Q: The target is an RES domain-containing protein from a Gammaproteobacteria bacterium: MRVSRLAAAPFARSRKEAFSGQGGLQASARWHTAGRAVVYAAQSLSLAALEILVHLKQTNDLQPFRFFVAEIPEKFILMPPSYPARWQTEYRISRAFGDAWLKASERPVLRVPSLITPGEWNFLLNPLQRDFSLKWVIAGPSTYTFDHRLLEQS

The starting design is an 88-residue minibinder: MSLKERAERALEELKRLAEKLRADPEDLEVFVKLFMRYPEAKEIGKRAEEEGDEEVLRILKEIFQIMYEAHGGESEELKRYADYYSRR

Predicted starting complex, target first:
Amino acid sequence: MRVSRLAAAPFARSRKEAFSGQGGLQASARWHTAGRAVVYAAQSLSLAALEILVHLKQTNDLQPFRFFVAEIPEKFILMPPSYPARWQTEYRISRAFGDAWLKASERPVLRVPSLITPGEWNFLLNPLQRDFSLKWVIAGPSTYTFDHRLLEQS
Amino acid sequence: MSLKERAERALEELKRLAEKLRADPEDLEVFVKLFMRYPEAKEIGKRAEEEGDEEVLRILKEIFQIMYEAHGGESEELKRYADYYSRR
């Protein structure tokens, strides 16, 4: 299964850096609480870009971005048959779910639904899980620049 | 360990987790542990179909019913599995 990782260039100078999970140590996101190494990727580059774009409206000083493509064997991807009630509206719930998955450390990748694009998928990668492999990364670092028209909202 | 022993262990663990979740429905660690058994249940089912192991297929009926009910009866995917093994 191919996934796309999109990250700000200063944090994505190499495959090792982009997939280190260091961002998860410093900040919480939808599916984890800060203090956890975790990498977010999307089913496509366009979804990865949308996931970032919704937060870029608050800043005009954009760094260049870099993207990577990983090919992950499906046996390493946990695809839960359901997700906890209210995960869309309550960060405590979605974060507790992701935190529990990271703690269990049974699979290196978790498939989760995208909130902003219903029916599409994001992926959490645990770089500390024993089956995690940088050899999955088949492309990148590649330069990605948001079209300036996407950022001219106000 | 035999396929039957794998299926029986899986069923026993799911019963324990489902009981804990009923006692505390907001325990997301138990919720995650319960659904982390889903890939193993599918693998056991695939093997039982390939081998024609009717006893294990009956155990899978109970496994998927427990998972479906633990989700509150709202997962269409779990419903399809529960219905599938109920016809076996």

How does it sit on the target?

A: All structures and effects on binding here are computed, and none has been tested experimentally. The binder's second helix lays Leu28, Phe31 and Val32 against a hydrophobic patch around target Phe97, while its Glu29 and Arg37 form salt bridges with target Lys103 and Glu106. Other binder residues gather around a target loop at Pro81 and Ser82.

Q: Binder Val32 rests against target Phe97 and Ala100. Would V32I strengthen the grip?

A: No, it weakens the predicted grip, so the start remains our reference, the best design so far. The variant cannot be placed reliably on the target. Perhaps the extra methyl group crowds a snug site.

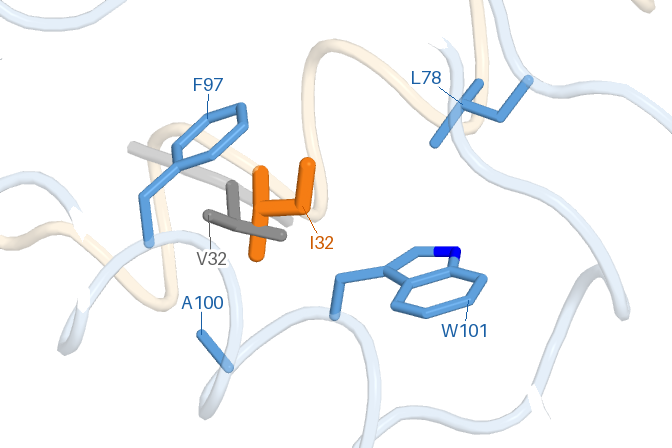
V32I beside target Phe97, Ala100 and Trp101, with the old side chain gray, the new one orange and target residues blue. Here and below, any dashes link polar atoms that lie close in one sampled model; the text follows the consensus of the predictions, so the two can differ.

Q: Binder Phe35 touches target Pro81. What does F35T do?

A: Improvement, and a large predicted one, so this becomes the reference. Thr35 meets target Pro80 instead. A smaller side chain may let the helix settle more comfortably against the loop.

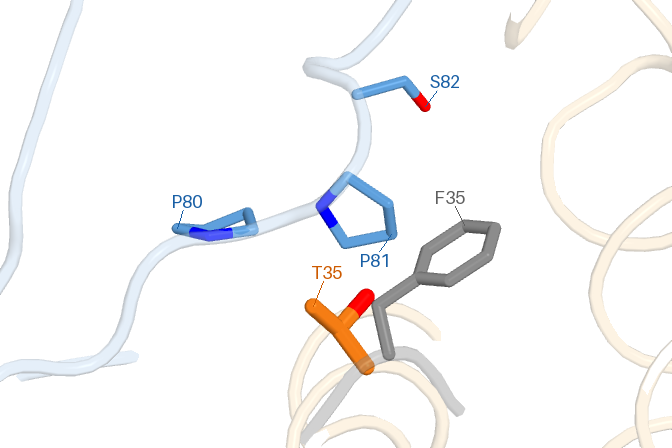
F35T beside target Pro80, Pro81 and Ser82.

Q: Gln65, in the binder's third helix, has no lasting target contact. How would you characterise Q65E?

A: Neutral: predicted binding is essentially unaltered, and the edit is dropped. Glu65 finds no partner on the target either, which probably explains why its charge matters little.

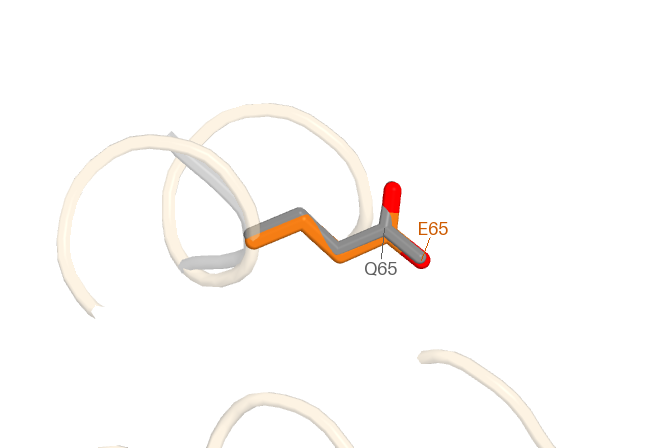
Q65E, with no target residue near enough to show.

Q: Binder Met36 lies against target Leu78, Trp101 and Glu106, while binder His71 touches Pro81 and hydrogen-bonds to Ser82. Would M36Q+H71T tighten the hold?

A: Yes, modelled binding strengthens, and both edits join the reference. Gln36 keeps target Leu78 and Glu106 but leaves Trp101, and Thr71 simply rests against Ser82. Binder Phe31 now reaches Ser82, and Thr35 reaches Pro81. A polar amide may suit the surroundings of Glu106, or a smaller residue 71 may admit the loop, but neither edit can be credited alone.

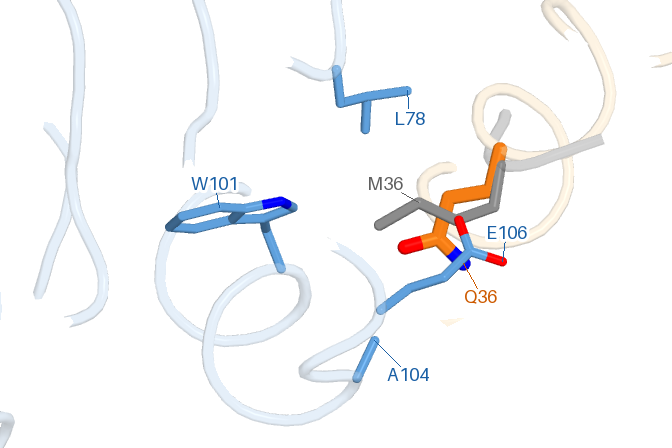
M36Q among target Leu78, Trp101, Ala104 and Glu106.

Q: Binder Leu28 nestles among target Pro84, Ile93, Ala96 and Phe97. Ser75, in a binder loop, hydrogen-bonds to the backbone of target Pro81. What is the short verdict on L28I+S75D?

A: Decline, predicted to be steep, and the reference stands. No dependable bound arrangement emerges. Aspartate cannot donate a hydrogen bond as serine's hydroxyl can, and isoleucine branches differently from leucine, so either might contribute.

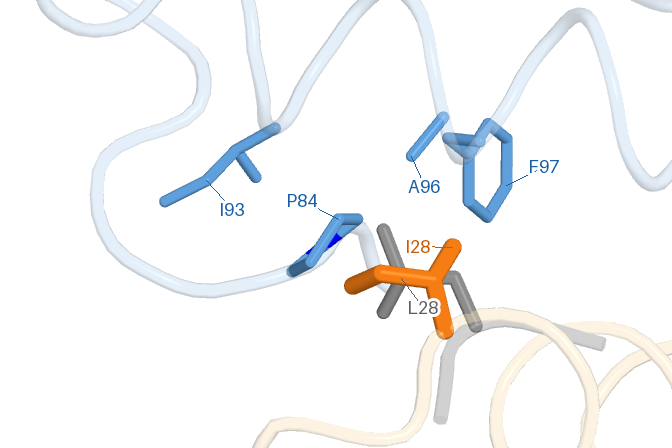
L28I among target Pro84, Ile93, Ala96 and Phe97.

Q: With binder Leu28 in that same patch and Tyr38 against target Pro81, what is the effect of L28A+Y38R?

A: Unfavourable: modelled binding suffers badly, and neither edit stays. The binder's position becomes uncertain. Alanine would cover less of the patch, and arginine replaces a ring suited to proline with a flexible, charged chain. Their shares of the loss are unknown.

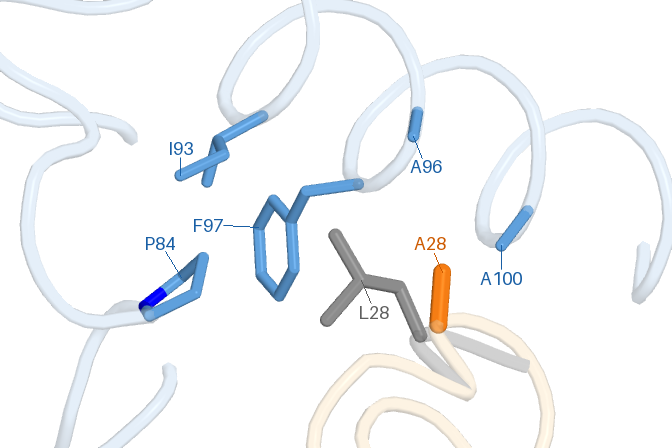
L28A, overlaid on the earlier design's pose, near target Pro84, Ile93, Ala96 and Phe97.

Q: Binder Phe31 contacts target Ser82, Tyr83, Pro84 and Phe97. Would F31V improve the grip?

A: No, the predicted grip is far weaker, and Phe31 stays. The variant has no trustworthy placement. Valine is probably too short to bridge the target's loop and helix as the ring does.

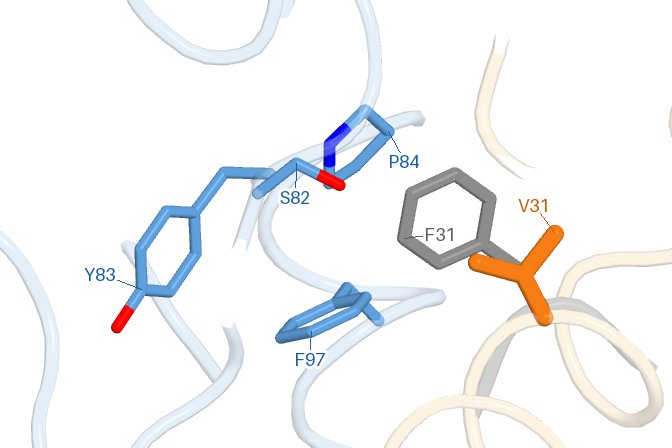
F31V beside target Ser82, Tyr83, Pro84 and Phe97.

Q: Lys33 and Val56, in the binder's second and third helices, make no consistent target contact. Briefly, what is the consequence of K33N+V56I?

A: None to speak of in the prediction, so the reference is unchanged. Both new residues stay off the target. Binder Gln36 gains a hydrogen bond to target Glu106, without evident benefit.

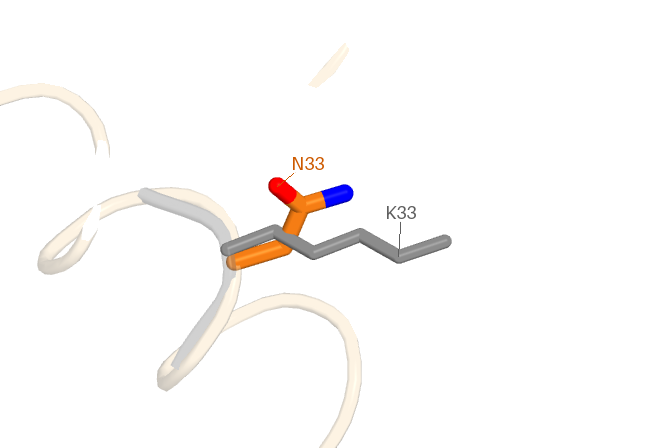
K33N, with no target residue close enough to draw.

Q: Binder Tyr38 and the binder's own Leu78, in its fourth helix, both touch target Pro81. Would Y38F+L78F strengthen binding?

A: No, computed binding weakens sharply, and both are discarded. The new contacts cannot be read with confidence. Losing the tyrosine hydroxyl could matter, as could crowding from a ring at position 78.

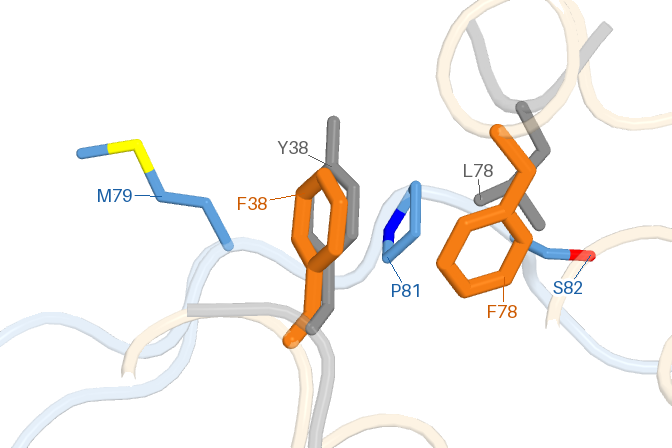
Y38F+L78F around target Met79, Pro81 and Ser82.

Q: Glu26, in a binder loop, forms salt bridges with target Arg86 and Arg92. How would you sum up E26W?

A: A large predicted decline, so Glu26 is kept. Trp26 lies against target Arg86 and Ile93, but the salt bridges vanish and binder Glu77 loses Pro81. Added bulk apparently cannot replace a negative charge beside these arginines.

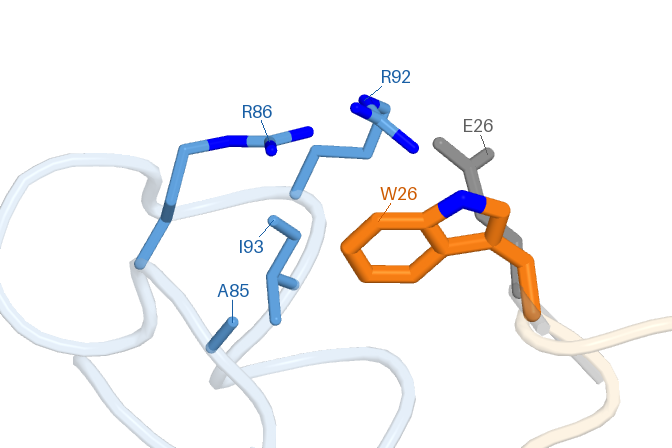
E26W near target Arg86, Arg92 and Ile93.

Q: Binder Glu29 touches target Ala100 and pairs with Lys103, while Val32 now sits against Phe97, Ala100 and Trp101. How does E29D+V32L affect binding?

A: Unfavourably: predicted binding suffers, and the reference holds. Asp29 keeps the salt bridge but loses the packing, Leu32 keeps valine's partners, and binder Arg37 loses its bridge to target Glu106. As with V32I, extra bulk may nudge the helix, though the shorter aspartate could also be responsible.

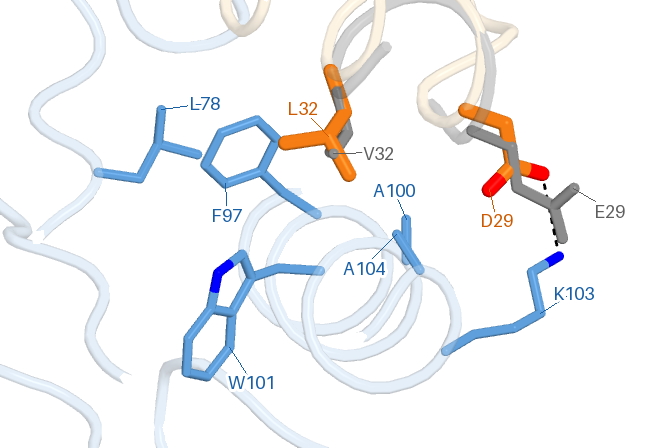
E29D+V32L beside target Phe97, Ala100, Trp101 and Lys103.

Q: Met67, in the binder's third helix, has no stable contact with the target. Would M67W give a firmer grip?

A: Yes, predicted binding strengthens, making this the reference. Trp67 reaches target Pro81, plausibly because a broad aromatic face suits proline's ring. Nearby contacts shift too. Binder Thr35 trades Pro81 for target Leu78, Gln36 leaves that leucine and hydrogen-bonds to Glu106, Ser75 gains Ser82, and Glu29 keeps only its salt bridge to Lys103.

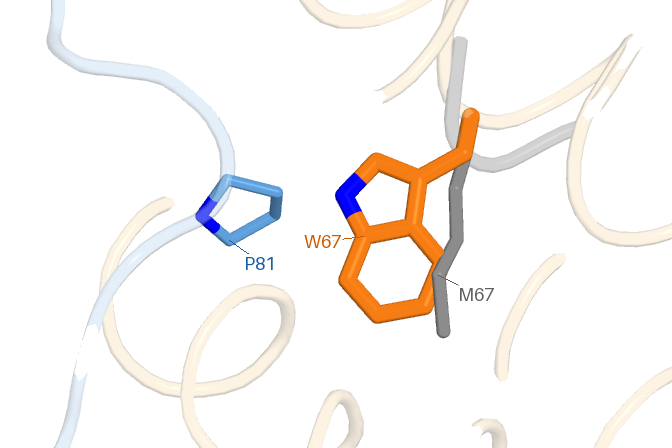
M67W beside target Pro81.

Q: In this reference, binder Phe31 still spans target Ser82, Tyr83, Pro84 and Phe97. What does F31V do here?

A: Decline, by prediction, though smaller than before, and the edit is again dropped. Val31 touches only Phe97. Binder Leu28 also loses Ile93, Trp67 loses Pro81, and Gln36 loses its hydrogen bond, suggesting that the ring helps seat the wider interface.

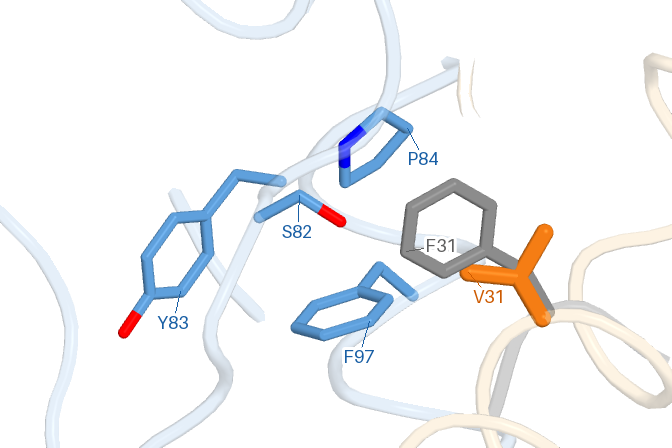
F31V with target Ser82, Tyr83, Pro84 and Phe97.

Q: Binder Leu28 still meets target Pro84, Ile93, Ala96 and Phe97. How would you characterise L28Y?

A: Neutral: expected binding is about the same, so leucine stays. Tyr28 loses Phe97 but keeps the other partners, so this site seems able to accommodate a larger side chain.

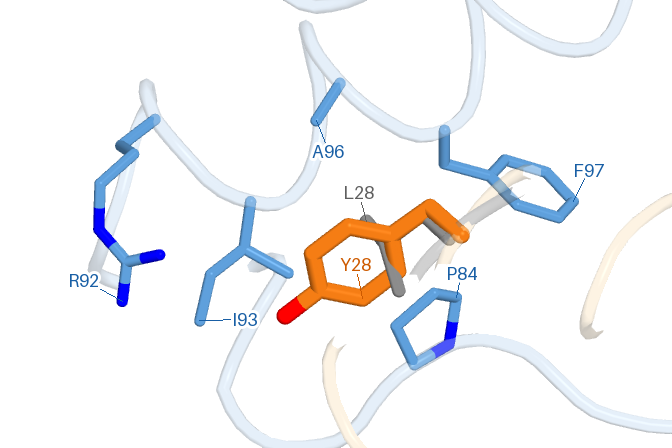
L28Y among target Pro84, Arg92, Ile93, Ala96 and Phe97.

Q: Binder Leu28 has those same partners, and Gln36 touches and hydrogen-bonds to target Glu106. Would L28I+Q36E strengthen the hold?

A: No, modelled binding stays roughly where it is, and neither edit is adopted. Ile28 loses target Ile93, and binder Ser75 loses Ser82. Glu36 still touches Glu106 but swaps the hydrogen bond for neighbouring like charges. The contacts do not explain why this costs so little. The tolerance of Ile28 points toward S75D in the earlier decline, although the reference differs.

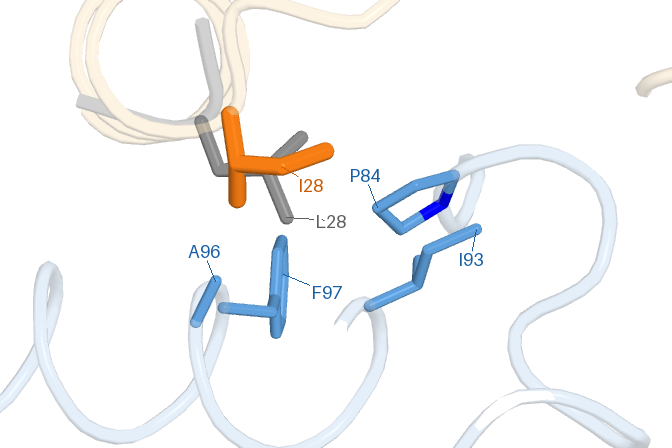
L28I beside target Pro84, Ile93, Ala96 and Phe97.

Q: Which design comes out best overall?

A: The one carrying F35T+M36Q+M67W+H71T, which has a confidently modelled interface and is predicted to bind far better than the start: MSLKERAERALEELKRLAEKLRADPEDLEVFVKLTQRYPEAKEIGKRAEEEGDEEVLRILKEIFQIWYEATGGESEELKRYADYYSRR

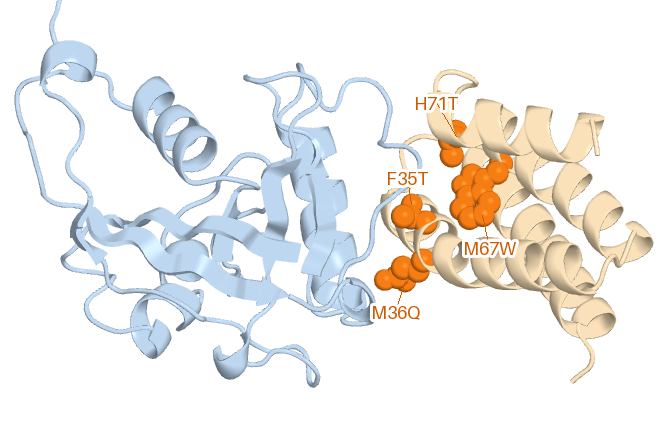
The final complex, with the target pale blue, the binder pale orange and side chains that differ from the start as orange spheres.

Q: What does this target want from a binder?

A: Against the patch around target Phe97, the predictions favor an aromatic ring at binder position 31, a compact valine at 32 and a sizeable hydrophobic residue at 28, where shape seems more negotiable. Along the target's proline-rich loop, they favor a small threonine at binder position 35 and a tryptophan at 67. Binder Gln36 and Thr71 help as a pair, and position 26 calls for an acid facing target Arg86 and Arg92.

They argue against shrinking binder Phe31, enlarging Val32 or trading Glu26's charge for bulk. Binder Tyr38, Ser75 and Leu78 also look worth preserving around target Pro81, though that evidence comes only from combined edits.